The target was an HTH cro/C1-type domain-containing protein from Verrucomicrobiota, and the sequence used may be only one domain of it. The site combined helices and loops, with hydrophobic side chains lying among polar and charged ones.

Target sequence: MNPEAFKTFIIKKKGFIPEPQTLGEHLRNRRLVLGLRQEDVAEQFGTLREVYERWERDEREPVVSEWPGILSFLGYYPAPEKSVADLVLKARRCQGADQKRLANSIGVIHQQLRRWEHGSEIPDQNAMHCLVRMARLPGACP

The starting design was a 64-residue minibinder: QTEAELIENYRQNLHYLQQYLRELEENGADPEEIAEAKKYIRDFSRSFPLYLKAFRDVEAEEQQ

Predicted structure:
């Protein structure tokens, strides 16, 4: 049995993927645990069922503004947290903000936040504190 | 994410970055690419104490 076939069998039998690897797998697991249909979750997010279904299938990546709802639904962060660059992205997702908006919220210029997210510059202690606070679940809006 | 997980993720990432640098050096990569990797590792190592302090400070603020 190949890995993809095994995952499909486990989902159908238990309604759960033990080690989700993608955002779509995380979303499907959470929905199945809650006993919800895709249309129920889409309504909760204020989005179309077809949009939500494509997220579950990993066919489309949510835009940053949709991430706070996703994180509230999951109750945990389903992506890497290995670096300061990852922290910046997590903060943006928790806040539902693009780089420019998050930079304005911290009080720095867009270019500086971009360099932090690419790993080419280190935030100072004050900026690091803001990023950690903004990256807390469920994402608080400024 | 716990403080212990944060520290372990840092150690694993540092290990992988140092392996990447060794591979660049052994394969005779462009000197500018090697210098860029060294700078990245240095910045990564310098940023972690700031991250860890921020993590601890925010955790303490939330438990008051």
């Amino acid at each position: 049995m190949n890995p993809e076939a095994f995952k499909t069998f486990i989902i159908k039998k238990k309604g759960f993927i033990p080690e989700p690897q993608t955002l779509g797998e995380h979303l499907r697991n959470r929905r199945l645990v809650l006993g919800l249909r895709q249309e129920d979750v889409a309504e909760q997010f204020g989005t179309l069922r077809e949009v939500y279904e494509r997220w579950e299938r990993d066919e489309r990546e949510p835009v940053v503004s949709e991430w706070p709802g996703i994180l509230s639904f999951l109750g945990y962060y389903p992506a890497p947290e290995k670096s300061v660059a990852d922290l910046v992205l997590k903060a943006r997702r928790c806040q539902g903000a693009d780089q420019k908006r998050l930079a304005n919220s911290i009080g720095v210029i867009h270019q500086q936040l971009r360099r932090w997210e690419h790993g080419s510059e280190i935030p100072d202690q004050n900026a690091m504190h803001c990023l950690v606070r903004m990256a807390r679940l469920p994402g608080a809006c400024p | 994410q716990t403080e212990a997980e944060l520290i372990e993720n840092y150690r694993q990432n540092l290990h992988y970055l140092q392996q990447y640098l060794r591979e660049l050096e052994e394969n005779g990569a462009d000197p500018e690419e090697i210098a860029e990797a060294k700078k990245y590792i240095r910045d990564f190592s310098r940023s972690f104490p700031l991250y860890l302090k921020a993590f601890r400070d925010v955790e303490a603020e939330e438990q008051q």

Target and binder were modeled together, so every structure and binding outcome here was a prediction rather than a measurement.

The binder's second helix ran from the target's Ile122, past Gln125 and Met128, to His129, Val132, Arg133 and Arg136. Its N-terminus and first helix met the loop carrying Glu81 and Lys82. Any residue numbered above 64 belongs to the target. Each mutant was made from, and compared with, the best design up to that point, called the parent.

## Mutant 1: Y51N

The binder's Tyr51, in the second helix, lay against the target's Leu87, Met128 and Val132. Y51N was predicted to strongly disfavor complex formation, and the parent was kept. No reliable binding geometry emerged. A small polar amide probably could not cover the hydrophobic patch as the aromatic ring had.

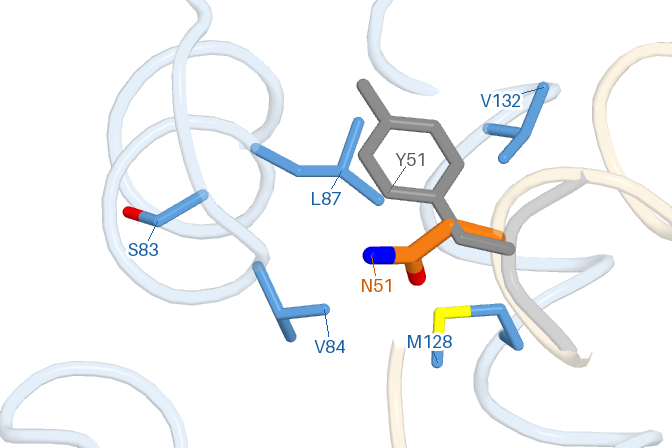
Y51N overlaid on the parent's pose, with the old side chain gray, the new one orange, and target residues including Leu87, Met128 and Val132 blue. The close-ups each come from a single predicted structure, whose polar contacts are dashed; the discussion ignores those that don't recur across predictions.

## Mutant 2: R46F/A54Q

The binder's Arg46 only grazed Ile122, while Ala54 sat against Met128, His129 and Val132. Predicted binding after R46F/A54Q was far worse than the parent's. The model could not place this mutant with confidence. Glutamine may have been too large for the space alanine occupied, although R46F could also have contributed.

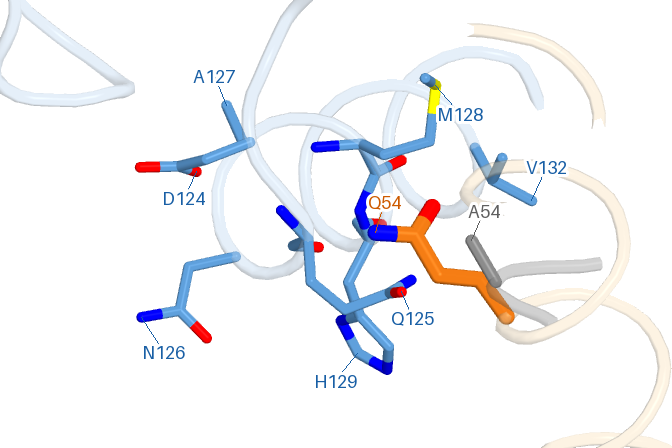
A54Q overlaid on the parent's pose, near target Met128, His129 and Val132.

## Mutant 3: E61D

Near the end of the second helix, Glu61 formed a hydrogen bond with His129 and a salt bridge with Arg133. The E61D substitution reduced predicted affinity and was dropped. Asp61 kept the salt bridge but lost the hydrogen bond. With the charge unchanged, the likely problem was reach: a side chain one methylene shorter no longer met both target residues.

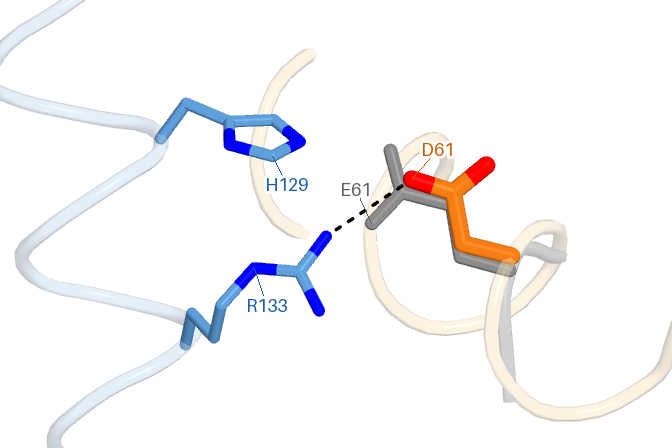
E61D with target His129 and Arg133.

## Mutant 4: K53D/D57E

The binder's Lys53 rested on Gln125, and Asp57 made only slight contact with His129. The affinity prediction for K53D/D57E was a steep decline from the parent. Glu57 gained a hydrogen bond to His129, but Asp53 hardly reached Gln125, and the binder's Leu50 lost its packing there too. Weaker coverage of Gln125 may have outweighed the new bond.

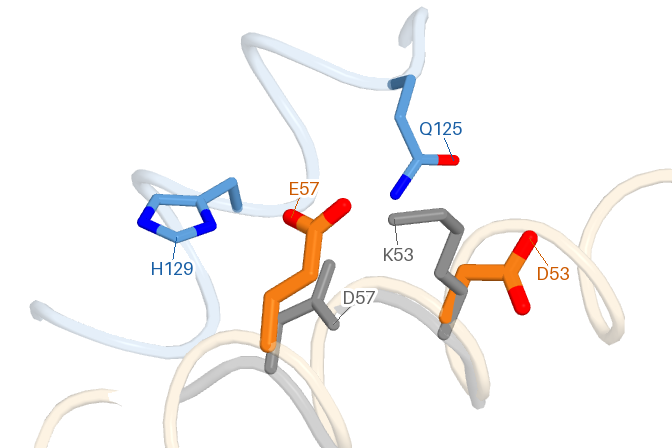
K53D/D57E with target Gln125 and His129.

## Mutant 5: Q1I

Gln1, at the binder's N-terminus, leaned on the target's Glu81. The modeled interaction of Q1I gained strength over the parent's, and this mutant became the new parent. Ile1 still touched Glu81, while the binder's Asn9 gained a hydrogen bond to the Glu81 backbone and contact with Lys82. The benefit may have been indirect, with the first helix settling better against this loop.

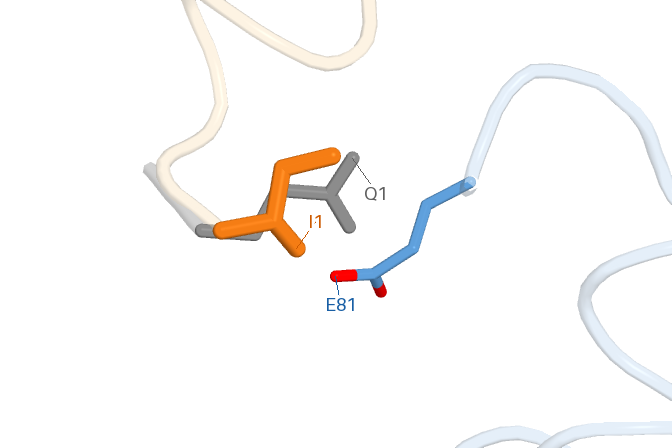
Q1I with target Glu81.

## Mutant 6: Y51F

In the new parent, Tyr51 touched Val84 as well as Leu87, Met128 and Val132. Y51F likely disfavored complex formation, according to the prediction, and was not kept. Phe51 met the same target residues, so the contacts did not explain the loss. Removing the hydroxyl may simply have left the site less completely filled.

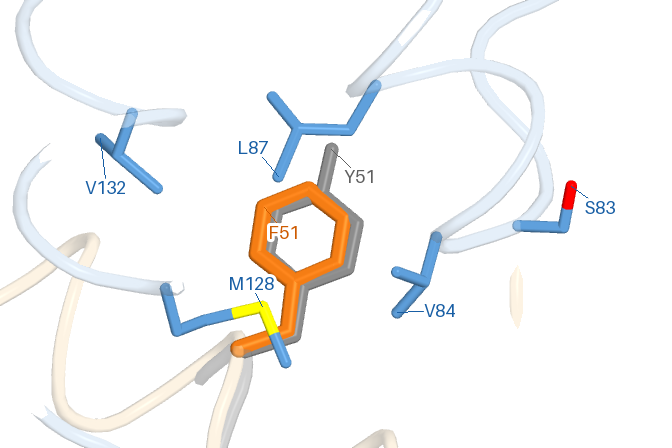
Y51F with target Val84, Leu87, Met128 and Val132.

## Mutant 7: F44L/L50F/E62S

The binder's Phe44 lay on Ser83, and Glu62 formed a salt bridge with Arg136. Leu50 touched Gln125 and Met128, and its backbone hydrogen-bonded to Gln125. Binding after F44L/L50F/E62S was computed to be worse than the parent's. Leu44 only brushed Lys82 and Ser83. Phe50 kept the backbone bond and Met128 but shifted its packing from Gln125 to Ile122, and Ser62 made a hydrogen bond in place of the salt bridge. Any of these changes could have been responsible.

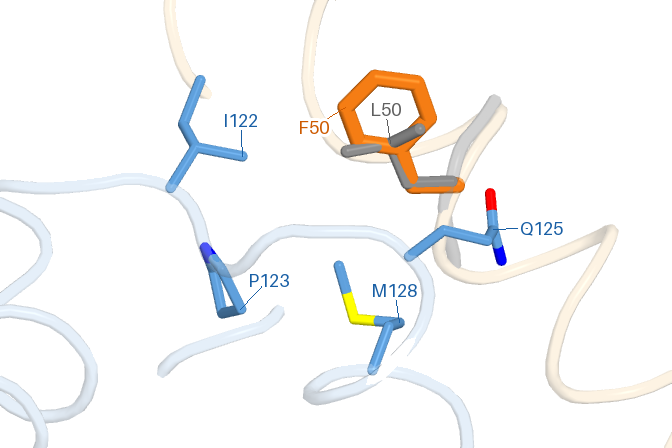
L50F with target Ile122, Gln125 and Met128.

## Mutant 8: I1R/E62Q

At opposite ends of the binder, Ile1 touched Glu81 and Glu62 paired with Arg136. The I1R/E62Q substitutions sharply reduced predicted affinity. Arg1 ended up close to the like-charged Lys90, and Asn9 lost its hold on Glu81 and Lys82. Gln62 still lay against Arg136 but could form no salt bridge. Both mutations plausibly worsened the electrostatics, in unknown proportions.

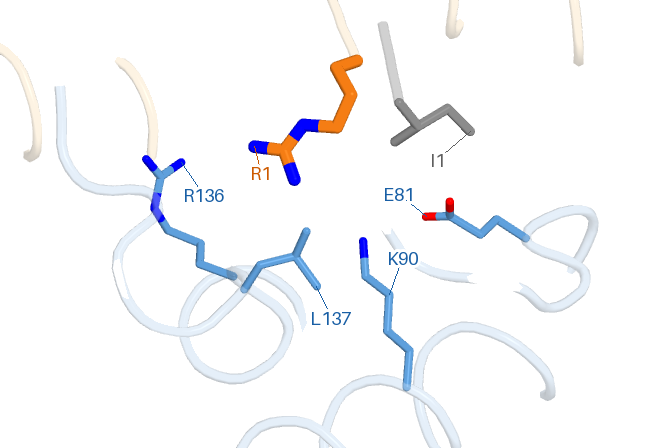
I1R with target Glu81 and Lys90.

## Mutant 9: N9Q/L50D/V58W

The binder's Asn9 engaged Glu81 and Lys82, Leu50 met Gln125 and Met128, and Val58 nestled among His129, Val132 and Arg133. The affinity forecast for N9Q/L50D/V58W fell far below the parent's. No dependable complex was obtained. A carboxylate beside Met128, a bulky indole in valine's place and a longer amide at position 9 were all possible causes.

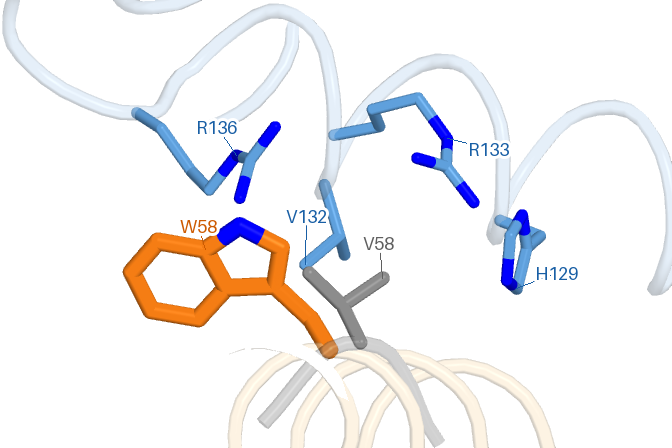
V58W overlaid on the parent's pose, near target His129, Val132, Arg133 and Arg136.

## Mutant 10: L50S

The binder's Leu50 contacted Gln125 and Met128 through its side chain and Gln125 through its backbone. The modeled interaction of L50S kept about the parent's strength, so the parent stayed. Ser50 gave up the packing, retained the backbone bond and added a side-chain hydrogen bond to Gln125. That polar contact may have compensated, suggesting that this position did not require a large hydrophobic residue.

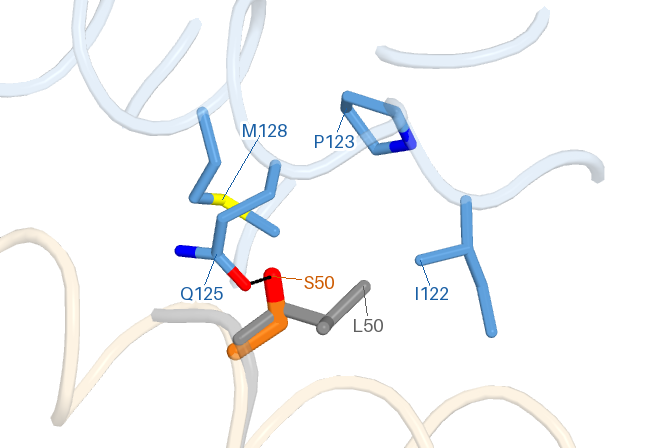
L50S with target Gln125 and Met128.

## Mutant 11: F44I/V58E

The binder's Phe44 rested on Ser83, and Val58 on His129, Val132 and Arg133. F44I/V58E was expected to disfavor complex formation heavily. Ile44 had no lasting target contact. Glu58 kept valine's neighbors and added salt bridges to Arg133 and Arg136, plus a backbone hydrogen bond to Arg136. The hydrogen bond to His129 passed from Glu61 to Asp57. The new ion pairs apparently could not offset losing Ser83, placing a charge beside Val132, or both.

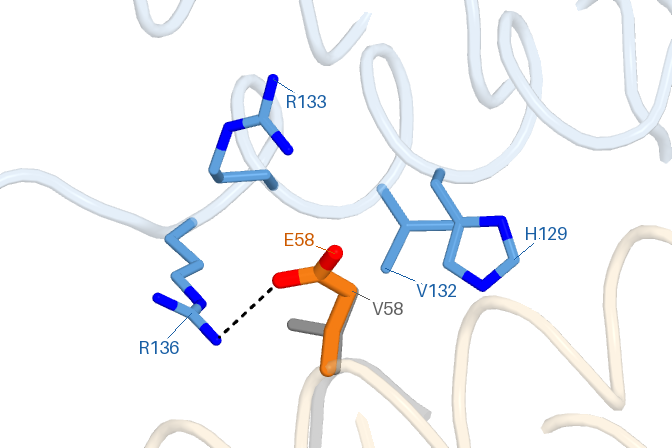
V58E with target His129, Val132, Arg133 and Arg136.

## Mutant 12: N13Q/E61W

Asn13, in the first helix, hydrogen-bonded to the Lys82 backbone, and Glu61 bridged His129 and Arg133. Predicted binding after N13Q/E61W was on par with the parent's, and neither mutation was kept. Gln13 merely touched Lys82, while Trp61 lay across His129 and Arg133. Asp57 gained packing and a hydrogen bond with His129, as Val58 lost contact with it. Unlike aspartate, tryptophan still reached both target residues, which may have made up for the missing charge.

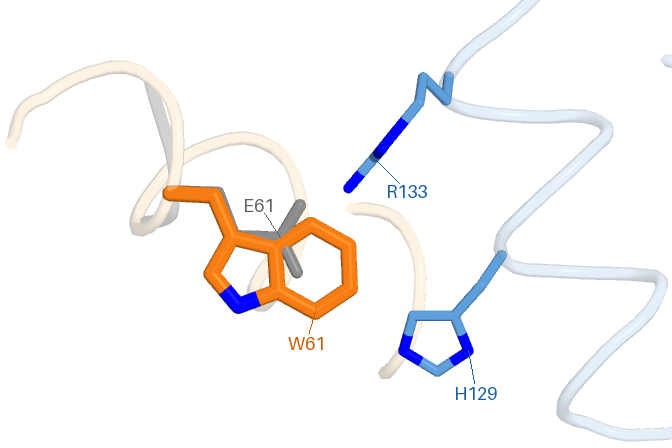
E61W with target His129 and Arg133.

## Mutant 13: N9E/N13D/E61W

The binder's Asn9 and Asn13 hydrogen-bonded to the backbones of Glu81 and Lys82, respectively, and Glu61 engaged His129 and Arg133. The N9E/N13D/E61W substitutions greatly reduced computed affinity. The mutant found no convincing pose. Since Trp61 had been tolerated alongside Gln13, suspicion fell on the new acids. Carboxylates cannot donate hydrogen bonds to backbone carbonyls as amides can, and Glu81 may have repelled them.

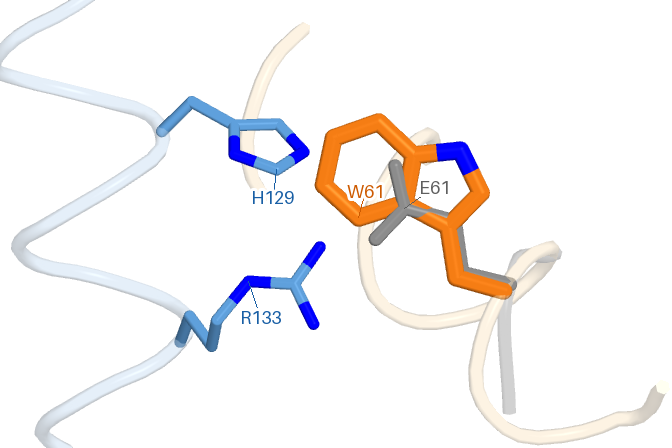
E61W overlaid on the parent's pose, near target His129 and Arg133.

## Mutant 14: D43N/L50V/Y51W

The binder's Asp43 touched Ile122, Leu50 met Gln125 and Met128, and Tyr51 covered Val84, Leu87, Met128 and Val132. The affinity prediction for D43N/L50V/Y51W was an improvement, making this the new parent. Asn43 kept Ile122 and added a hydrogen bond to the Gly119 backbone, and Val50 preserved leucine's contacts. Trp51 left Val132 but spread over Lys82, Ser83, Val84, Leu87 and Met128, while Asn13 lost its hydrogen bond to Lys82. The broader ring and the new backbone bond were both plausible contributors, but neither was tested alone.

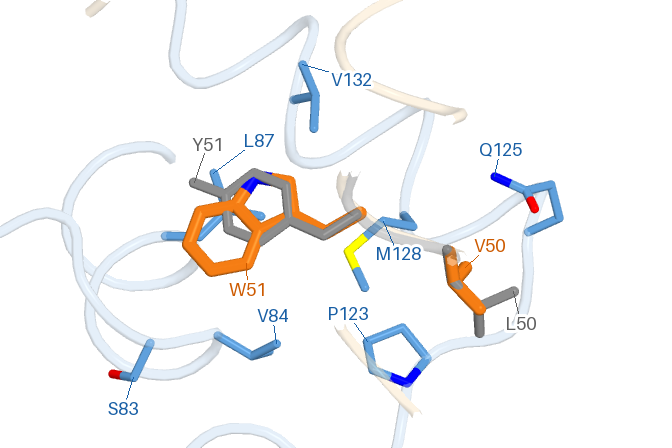
L50V/Y51W with target Ser83, Val84, Leu87, Gln125 and Met128.

## Mutant 15: N13G

In this parent, the binder's Asn13 simply lay against Lys82. The modeled interaction of N13G was about as strong as the parent's, and Asn13 was retained. Gly13 made no persistent contact with the target. The side chain therefore seemed to contribute little, at least with Trp51 also touching Lys82.

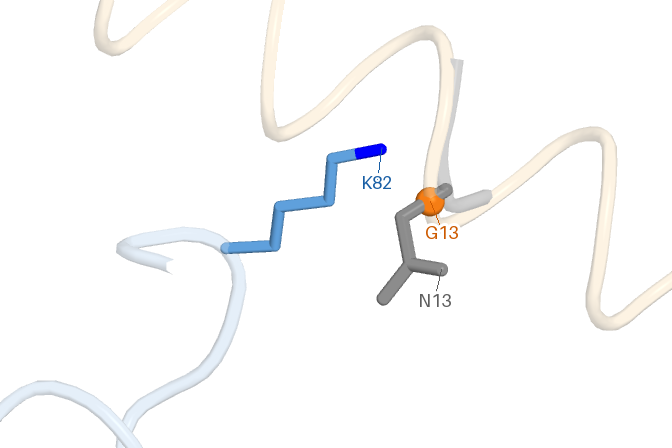
N13G with target Lys82.

## Mutant 16: I1M/F44H

The binder's Ile1 touched Glu81, and Phe44 touched Ser83. I1M/F44H was predicted to favor complex formation, and both mutations were carried forward. Met1 and His44 kept the same partners, and the binder's Lys39 gained contact with Ser120. Histidine may have suited the polar loop while preserving a flat ring, but the contacts changed too little to explain the gain or assign it to either mutation.

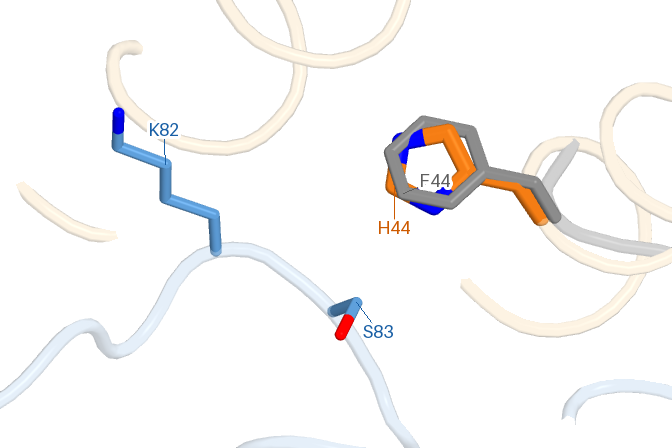
F44H with target Lys82 and Ser83.

## Mutant 17: F55D/E62L

The binder's Phe55 only skimmed Val132, while Glu62 lay against Arg136 and formed a salt bridge with it. Expected binding after F55D/E62L was much worse than the parent's. The binder's placement became uncertain. Leucine could not pair with arginine, and aspartate would have put a charge near Val132. Losing Phe55 may also have weakened the binder's own fold.

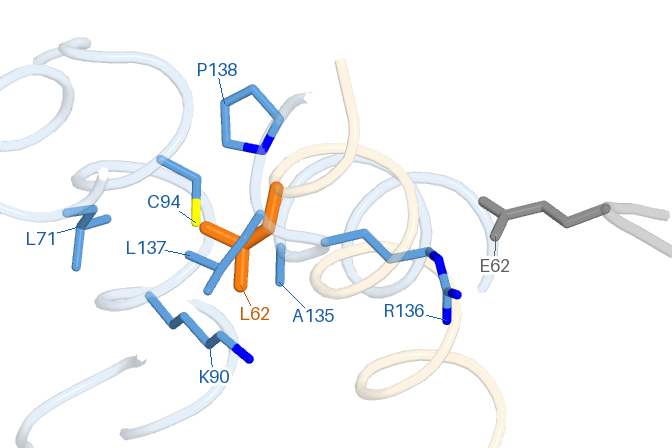
E62L overlaid on the parent's pose, near target Arg136, Leu137 and Pro138.

## Mutant 18: Y40Q/I41V

The binder's Tyr40 rested on Gly119, and Ile41 had no consistent target contact. The Y40Q/I41V substitutions were roughly neutral for predicted affinity and were not adopted. Gln40 kept Gly119 and hydrogen-bonded to the His118 backbone, while Val41 stayed off the target. The binder's Gln12 also gained a hydrogen bond to Lys82. These peripheral bonds may have been worth little more than the bonds to water they replaced.

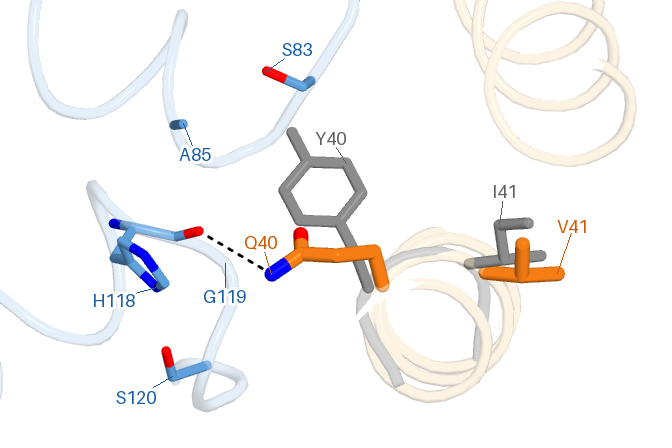
Y40Q/I41V with target His118, Gly119 and Ser120.

## Mutant 19: Y40L/N43L/S47E

The binder's Tyr40 touched Gly119, Asn43 hydrogen-bonded to the Gly119 and Ser120 backbones, and both Asn43 and Ser47 lay against Ile122. The affinity prediction for Y40L/N43L/S47E was a large decline from the parent. Leu40 scarcely met Gly119, and Leu43 touched Ser120 and Ile122 without hydrogen bonds. Glu47 kept Ile122 and reached Val84, bonding to its backbone, but Lys39 lost Ser120 and His44 lost Ser83. Losing the amide's bonds and wedging a charge between hydrophobic residues may both have hurt.

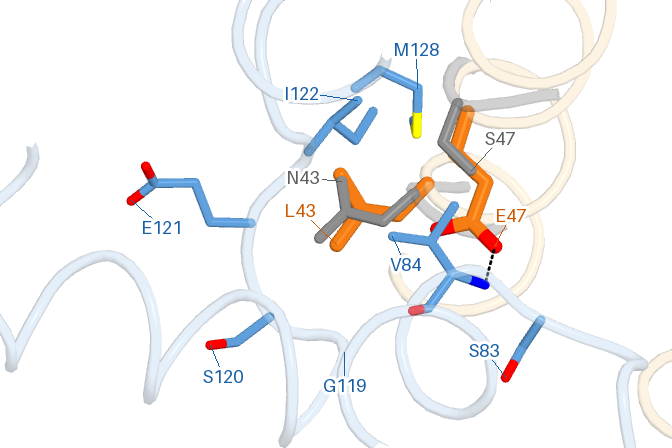
N43L/S47E with target Val84, Gly119, Ser120 and Ile122.

## What the predictions favored

The best design was mutant 16, which carried Q1M/D43N/F44H/L50V/Y51W relative to the start. Its interface was modeled with confidence, and its predicted binding was far better than the starting design's.

Final sequence: MTEAELIENYRQNLHYLQQYLRELEENGADPEEIAEAKKYIRNHSRSFPVWLKAFRDVEAEEQQ

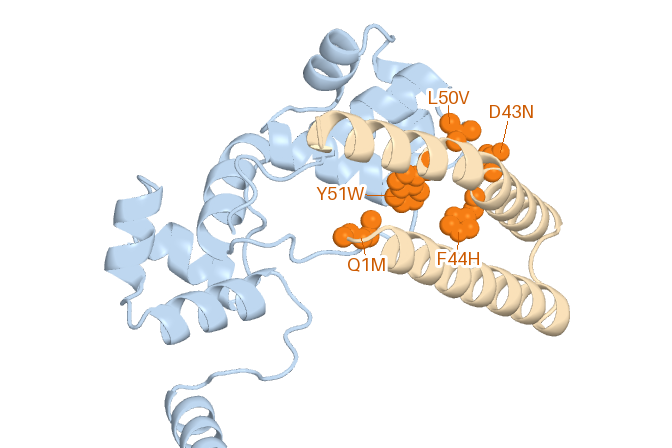
The whole final complex, with the target pale blue, the binder pale orange and side chains that differ from the start as orange spheres.

The predictions favored a large aromatic residue at binder position 51, over the target's Val84, Leu87 and Met128. Tyrosine outperformed phenylalanine and, by far, asparagine, and tryptophan was part of the best design. Further along the helix, the favored designs kept small nonpolar residues, Ala54 and Val58, against His129 and Val132. Position 50 accepted leucine, valine or serine, and its backbone bond to Gln125 persisted with each.

Around this core, the models favored Asn43 against the Gly119 and Ser120 backbones, a small residue at 47, a ring at 44 and Lys53 on Gln125. Position 61 appeared to need reach to His129, and every mutant that removed the Glu62 salt bridge to Arg136 fared worse. At the other end, isoleucine or methionine at position 1 accompanied a hydrogen bond from Asn9 to the Glu81 backbone. Positions 13, 40 and 41 looked more forgiving.

The predictions argued against arginine at position 1, acids on the first helix near Glu81, new charges beside the hydrophobic patch, and bulk at 54 or 58. These warnings came from combined mutations and were less certain than the single-mutation results. Extra hydrogen bonds and salt bridges did not improve predicted binding in the mutants that also gave up established packing.